# Nanobody substitutions against a Selenomonas helix-turn-helix protein

The target is a putative YlxM/p13-like helix-turn-helix protein from Selenomonas, possibly a single domain of it: MNQKSKDARSQLKRATRREFERLVYEAMLTPMQEHIIRLHIVKDVSVPIIAMRMALSETTVRNNLAAIYDKVAKI

The binder starts as this nanobody: QVQLQESGGGLVQAGGSLRLSCAASGRTLSNYIVGWFRQAPGKEREFVATIRPGDGSTYYTDSVKGRFTISRDNAKNTVYLQMNSLKPDDTAVYYCAAIDERLLYSPVRDDPVYWGQGTQVTVSS

Structure prediction before any mutation:
């Protein structure tokens, strides 16, 4: 994960509720990506448990997290 | 609260079969997402299979597709993992886990994940 994506993850983790909602809205996430990021950042759900909840592979969850951070970094 | 107890593990020869059970007490599993995980010695815990409430849709990790079947019996409040064509690589402690699907809209940050204590599966060559 490059530095811009690490910064985006950190930004999402530190965000207030209002700022988080703005970032999610502006990042143009897919409905699946929005669900993943809310579970991971807001509810602090681990990747294996997200995979179980959403019936996805762990690899798919990780790939979508990376894509989310890339989108947020481009805001 | 829900309490989960796995059973059905044991020693089996490669090519054999086992059926694991995840029996619940305290609450019914009818509204729970239930999954199986496994942890082999020296490895991280990995997701194996899940079954959703309602329509009963299932998902399997690639390494077990076609060999493992997850199913639910609401009358017995039990979820099963049928494991066929077992391989030495399937050797692990198997855990069931449950999450209440209705809590998806909860404002609580940490939705509880209920875990069983695990059951050992050993597949000899």
């Amino acid at each position: 994960m490059n530095q811009k994506s690490k910064d985006a993850r950190s930004q999402l983790k530190r965000a207030t509720r209002r700022e988080f909602e703005r970032l999610v809205y502006e990042a143009m996430l897919t409905p699946m990506q929005e669900h993943i990021i809310r579970l991971h950042i807001v509810k602090d759900v681990s990747v294996p448990i997200i995979a179980m909840r959403m019936a996805l592979s762990e690899t798919t969850v990780r790939n979508n997290l990376a894509a989310i951070y890339d989108k947020v970094a481009k805001i | 609260q829900v309490q989960l107890q796995e059973s059905g593990g044991g020693l089996v020869q490669a090519g054999g079969s086992l059926r694991l059970s995840c029996a619940a007490s305290g609450r019914t599993l009818s509204n729970y997402i239930v999954g199986w995980f496994r942890q082999a010695p020296g490895k991280e815990r990995e997701f194996v299979a899940t079954i959703r409430p309602g329509d009963g849709s299932t998902y399997y990790t690639d390494s077990v597709k076609g060999r493992f079947t997850i199913s639910r019996d609401n009358a017995k409040n039990t979820v099963y993992l049928q494991m066929n064509s077992l391989k030495p690589d399937d050797t692990a402690v198997y855990y069931c886990a449950a999450i209440d699907e209705r809590l998806l809209y909860s404002p609580v940050r940490d939705d509880p994940v209920y875990w069983g204590q695990g059951t050992q599966v050993t597949v000899s060559s």

The site spans target residues H35, L39, V42, K43, P48, I49, A51, M52, R53, M54 and E58 in helices, and D44, A55, L56 and S57 in loops. Numbering runs sequentially along each chain, without an antibody scheme.

Every structure and binding outcome here is computed, and none comes from an experiment. Each step makes substitutions in the working design, the best nanobody up to that point.

## The binding loops around target M52 and R53

Q: Step 1 changes L to H at position 104, in CDR3. The starting nanobody has no reliable placement on the target, so the leucine has no known partners. What happens?

A: Predicted binding is improved, and H104 joins the working design. The complex takes a defined shape, with the histidine against target R53. A polar ring may suit this charged neighbor better than leucine does.

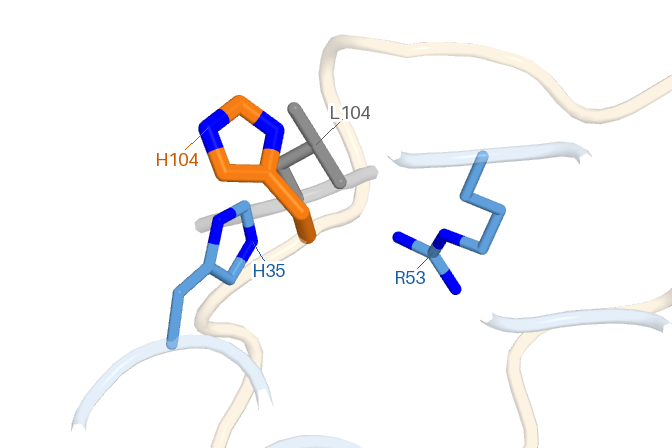
L to H at position 104 near target H35 and R53, with the old side chain gray, the new one orange and target residues blue. Only one of the repeated predictions is pictured each time, with dashes for its possible hydrogen bonds; the discussion ignores those that don't recur across predictions.

Q: Step 2 changes G to E at position 35, in CDR1, where the glycine just grazes target M52. How does it fare?

A: Predicted affinity is far lower, and the glycine stays. The nanobody loses its defined placement. Glycine probably leaves room for the target's methionine, and glutamate would crowd that greasy spot with a charge.

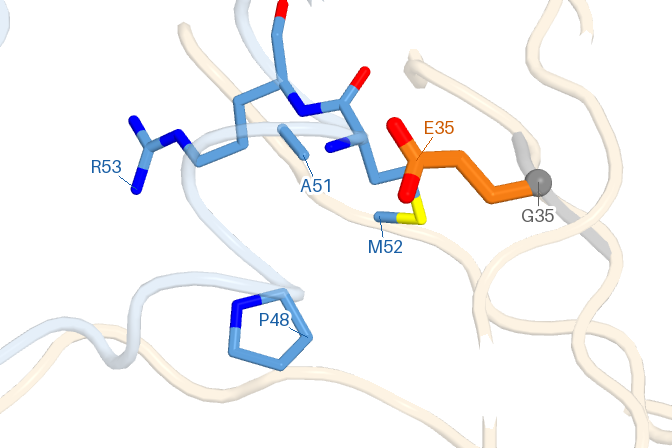
G to E at position 35, laid onto the earlier design's pose, with target P48, A51, M52 and R53.

Q: Step 3 pairs I to P at position 33 with Y to V at position 105. The isoleucine rests against target M52 and R53, while the tyrosine brushes target H35 and K43. What follows?

A: The pair is expected to hurt binding badly and is dropped. No dependable complex emerges. Proline could distort CDR1 and remove nonpolar contact, but its effect cannot be separated from the valine's.

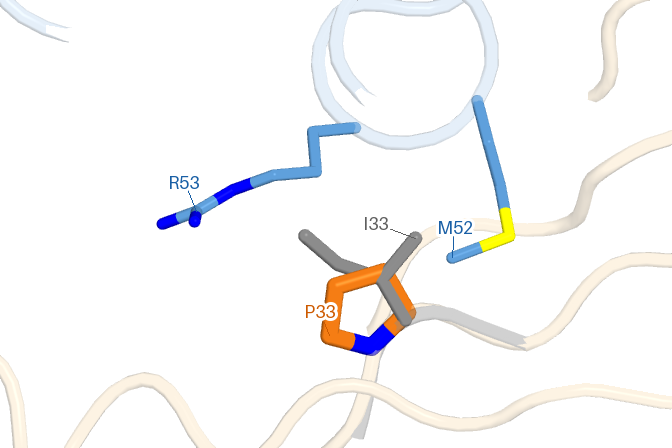
I to P at position 33, laid onto the earlier design's pose, with target M52 and R53.

Q: Step 4 combines R to S at position 52 and I to V at position 99. The binder's arginine hydrogen-bonds to the backbone of target R53, and the isoleucine lies against target M52 and R53. What is the result?

A: This variant is predicted to bind worse, so neither substitution is kept. Its position on the target is uncertain. Serine may be too short to make the arginine's hydrogen bond, though the valine is not tested alone.

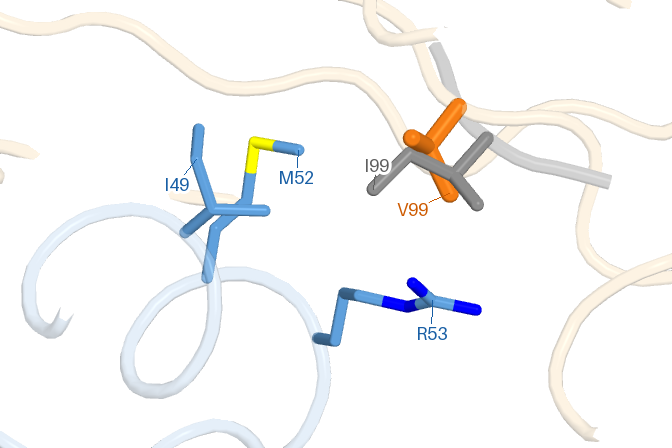
I to V at position 99, with target I49, M52 and R53.

Q: Step 5 changes only I to E at position 99, the CDR3 residue touching target M52 and R53. What does a charge do here?

A: Predicted binding is sharply reduced, and I99 remains. The model no longer settles on an arrangement. Glutamate might seem a natural partner for target R53, but this position likely needs to offer a nonpolar surface to the methionine and the arginine's carbon chain.

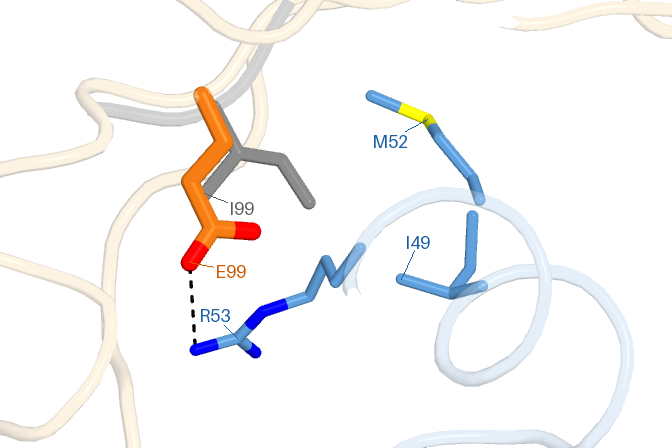
E in place of I at position 99, with target I49, M52 and R53.

## Target K43 and the stretch from M52 to S57

Q: Step 6 changes D to N at position 111. The aspartate sits against target K43 and forms salt bridges with it and with target R53. How does the amide compare?

A: Predicted affinity is lower, and the aspartate is retained. The docking becomes uncertain. Asparagine has nearly the same shape but no charge, which suggests that pairing with the two basic residues is what matters.

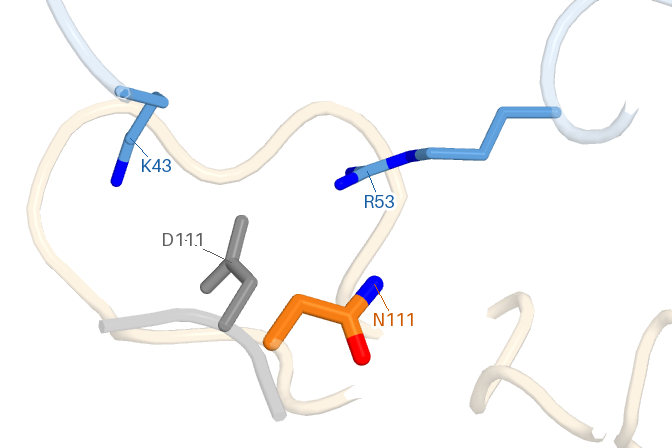
D to N at position 111, with target K43 and R53.

Q: Step 7 makes I to L at position 33 and Y to I at position 59. I33 contacts target M52 and R53, and Y59, in CDR2, lies along target A55, L56 and S57. What is the effect?

A: Together they are predicted to diminish binding, and both are set aside. No trustworthy placement is found. The new residues are both hydrophobic, so shape may be the issue: leucine branches differently, and isoleucine lacks tyrosine's flat ring. Either could be responsible.

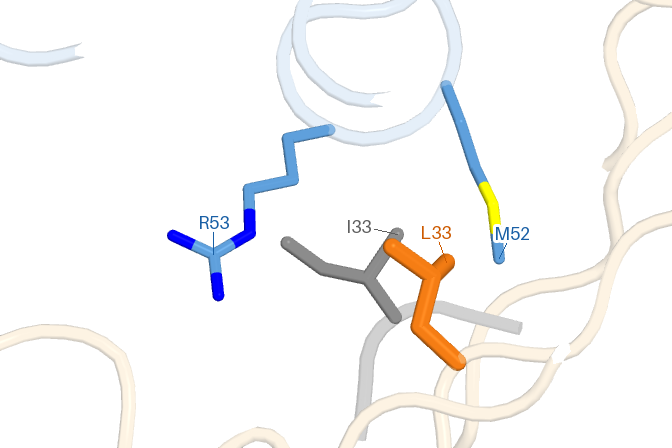
I to L at position 33, with target M52 and R53.

Q: Step 8 brings T to A at position 50 and V to I at position 113. The threonine hydrogen-bonds to the backbone of target M52 and touches target M52 and A55, while the valine meets target I49. How do they do?

A: The variant is predicted to bind much worse, leaving the working design as it is. The complex is no longer well defined. Alanine lacks the hydroxyl for that hydrogen bond, and isoleucine might crowd target I49, but their shares are unknown.

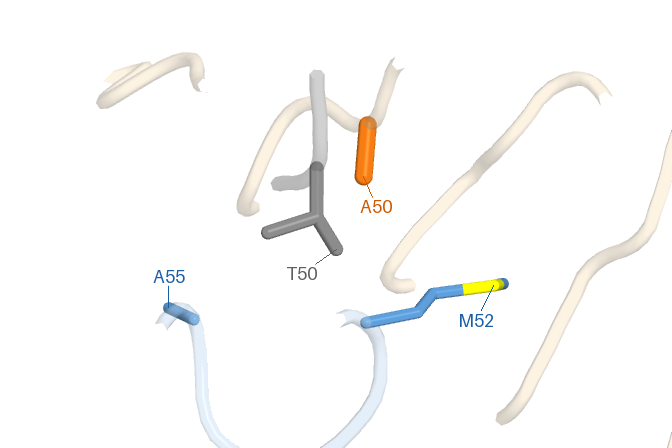
T to A at position 50, with target M52 and A55.

Q: Step 9 changes G to R at position 35 and S to T at position 106. The glycine lightly touches target M52, and the serine makes a backbone hydrogen bond with target K43. What comes of this?

A: Predicted binding drops steeply, and neither is adopted. The nanobody has no clear position. Given step 2, a long side chain at 35 is a likely obstacle whatever its charge, although the threonine may contribute.

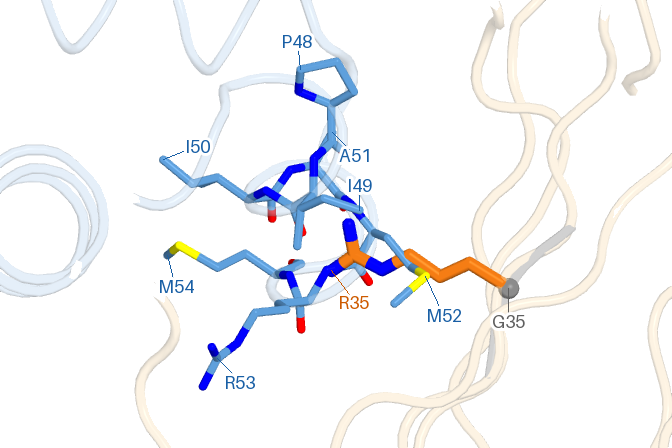
G to R at position 35, laid onto the earlier design's pose, with target P48 through M54.

Q: Step 10 tries G to N at position 35 with P to Y at position 107. The glycine has slight contact with target M52, and the proline with target K43. What is the outcome?

A: These substitutions are expected to hurt greatly and are discarded. Again the placement is unresolved. Even asparagine may be too large at 35, and losing proline could also loosen CDR3.

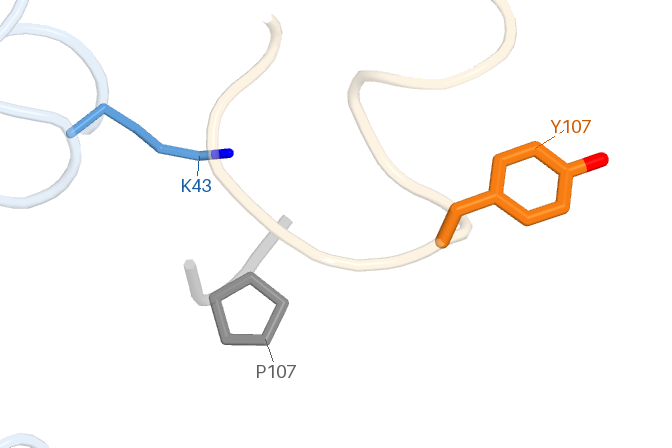
P to Y at position 107, laid onto the earlier design's pose, with target K43.

## CDR3 and CDR2 across the site

Q: Step 11 joins I to V at position 99 with Y to D at position 105. The isoleucine leans on target M52 and R53, and the tyrosine only skims target H35 and K43. Where does this lead?

A: The pair is predicted to boost binding, and V99 and D105 enter the working design. Valine keeps both of isoleucine's partners, while aspartate has no consistent contact with the target. The contacts do not explain the gain, though a negative charge might suit the basic surface nearby. Since valine is tolerated here, the loss in step 4 more likely stems from the serine at 52.

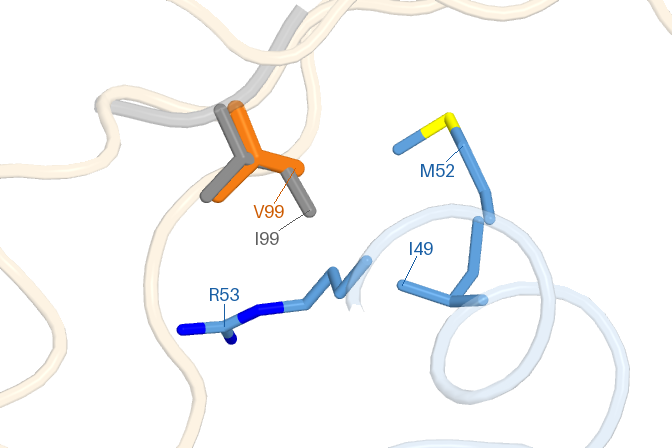
Valine replacing isoleucine at position 99, with target I49, M52 and R53.

Q: Step 12 makes G to R at position 35 and R to L at position 52. The glycine grazes target M52, and the binder's arginine hydrogen-bonds to the backbone of target R53. What happens?

A: Predicted affinity is much lower, so G35 and R52 stay in the binder. No convincing complex forms in the model. Crowding at 35 and a leucine side chain unable to hydrogen-bond are both plausible causes.

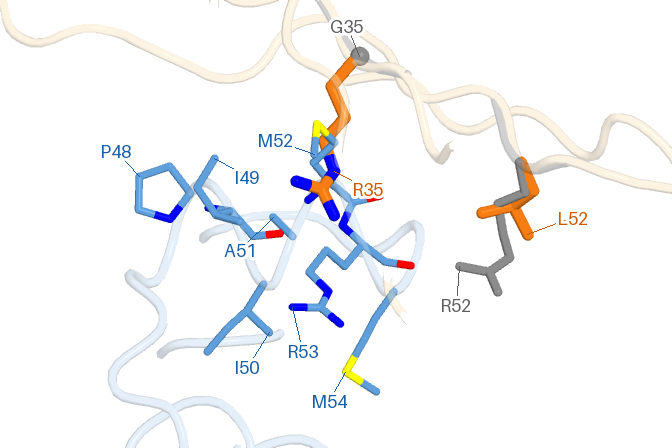
G to R at position 35 and R to L at position 52, laid onto the earlier design's pose, with target P48 through M54.

Q: Step 13 changes T to P at position 50 and D to Q at position 110. The threonine touches target M52 and A55 and hydrogen-bonds to the M52 backbone. The aspartate shares a backbone-to-backbone hydrogen bond with target K43. How does the design respond?

A: Predicted binding is greatly reduced, and the pair is left behind. Proline keeps only the contact with target A55, and glutamine merely brushes target K43 and R53. Elsewhere, binder Y59 loses a hydrogen bond to the target S57 backbone, and binder D111 loses its salt bridge with target K43. The disturbance seems to spread through both loops, and either substitution could start it.

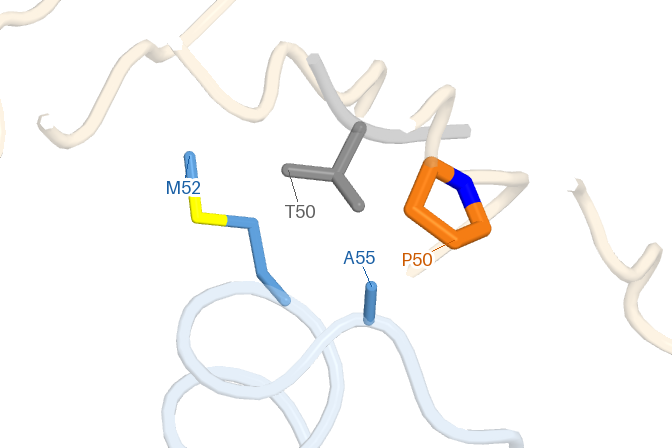
T to P at position 50, with target M52 and A55.

Q: Step 14 combines Y to F at position 59 with H to D at position 104. The tyrosine covers target A55, L56 and S57 and hydrogen-bonds to the S57 backbone. The histidine by now only grazes target K43 and R53. What results?

A: Predicted affinity is higher, and F59 and D104 are carried forward. Phenylalanine keeps the same neighbors without the hydrogen bond, and aspartate forms a salt bridge with target R53. Binder L103 gains a backbone hydrogen bond with target K43, while binder D110 comes close to the like-charged target D44. The salt bridge is an appealing explanation, but neither substitution is tested alone.

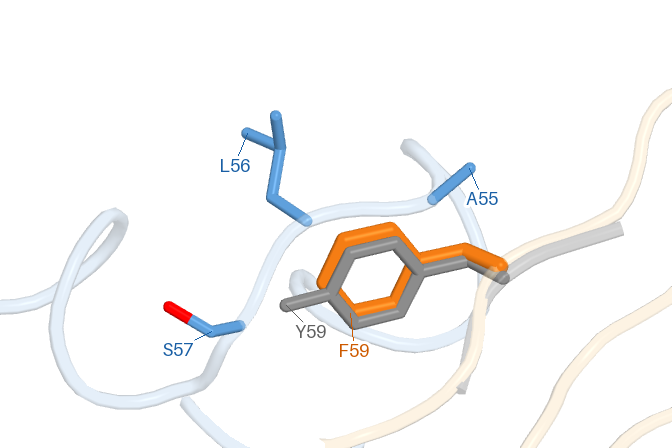
Y to F at position 59, with target A55, L56 and S57.

Q: Step 15 makes R to W at position 52 and A to V at position 97. The binder's arginine bonds to the target R53 backbone, and the alanine has marginal contact with target M52. How does this pair fare?

A: It is predicted to bind far worse and is not kept. The docked arrangement becomes unreliable. Tryptophan probably cannot reproduce arginine's hydrogen bond, and valine may take up space that target M52 needs.

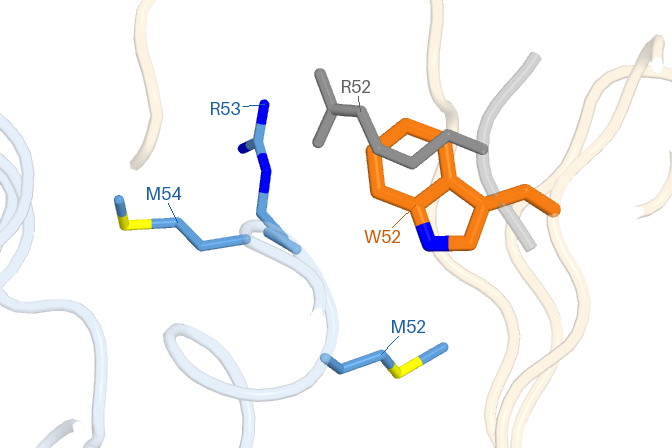
R to W at position 52, with target M52, R53 and M54.

Q: Step 16 changes F to Y at position 59 and D to F at position 104. F59 lies along target A55, L56 and S57, and D104 is salt-bridged to target R53. What is the effect?

A: The pair is expected to hurt binding, so F59 and D104 remain. Tyrosine regains its hydrogen bond to the target S57 backbone, and binder D110 is no longer near target D44. Phenylalanine at 104 turns to target H35 and L39, giving up the salt bridge. That loss plausibly outweighs the gains, fitting a preference for polar residues at 104, though the two substitutions are not separated.

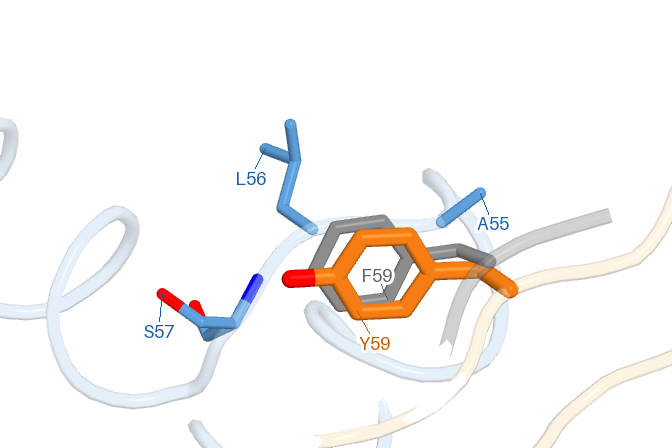
F to Y at position 59, with target A55, L56 and S57.

## What the target asks of a binder

The best design overall comes from step 14 and differs from the start by F59, V99, D104 and D105. It is predicted to bind far better than the starting nanobody, with moderate confidence in the modelled interface.

Its sequence is: QVQLQESGGGLVQAGGSLRLSCAASGRTLSNYIVGWFRQAPGKEREFVATIRPGDGSTFYTDSVKGRFTISRDNAKNTVYLQMNSLKPDDTAVYYCAAVDERLDDSPVRDDPVYWGQGTQVTVSS

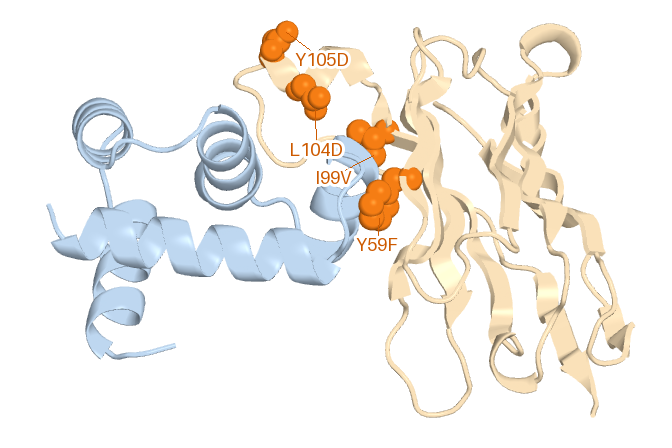
The whole final complex, with the target pale blue, the binder pale orange and side chains that differ from the start as orange spheres.

The predictions favor a nonpolar cradle for target M52, supplied by binder I33, F37, F47 and V99, with glycine at 35 apparently leaving room. Binder F37, V113 and W115 cover target I49, and an aromatic ring at 59 lies along target A55 to S57. Binder T50 and R52 hydrogen-bond to the backbone of target M52 and R53, and every variant replacing either has lower predicted affinity, though always alongside another substitution.

At the basic patch, the predictions favor acidic side chains: binder D111 pairs with target K43 and R53, and binder D104 with target R53. Binder L103, S106, V108 and D110 also hold target K43 through backbone hydrogen bonds, so the shape of CDR3 is probably worth preserving.

The clearest things to avoid are a charge at 99, a larger residue at 35 and neutralizing 111. With less certainty, the predictions also argue against proline at 33 or 50, and against a hydrophobic residue at 104.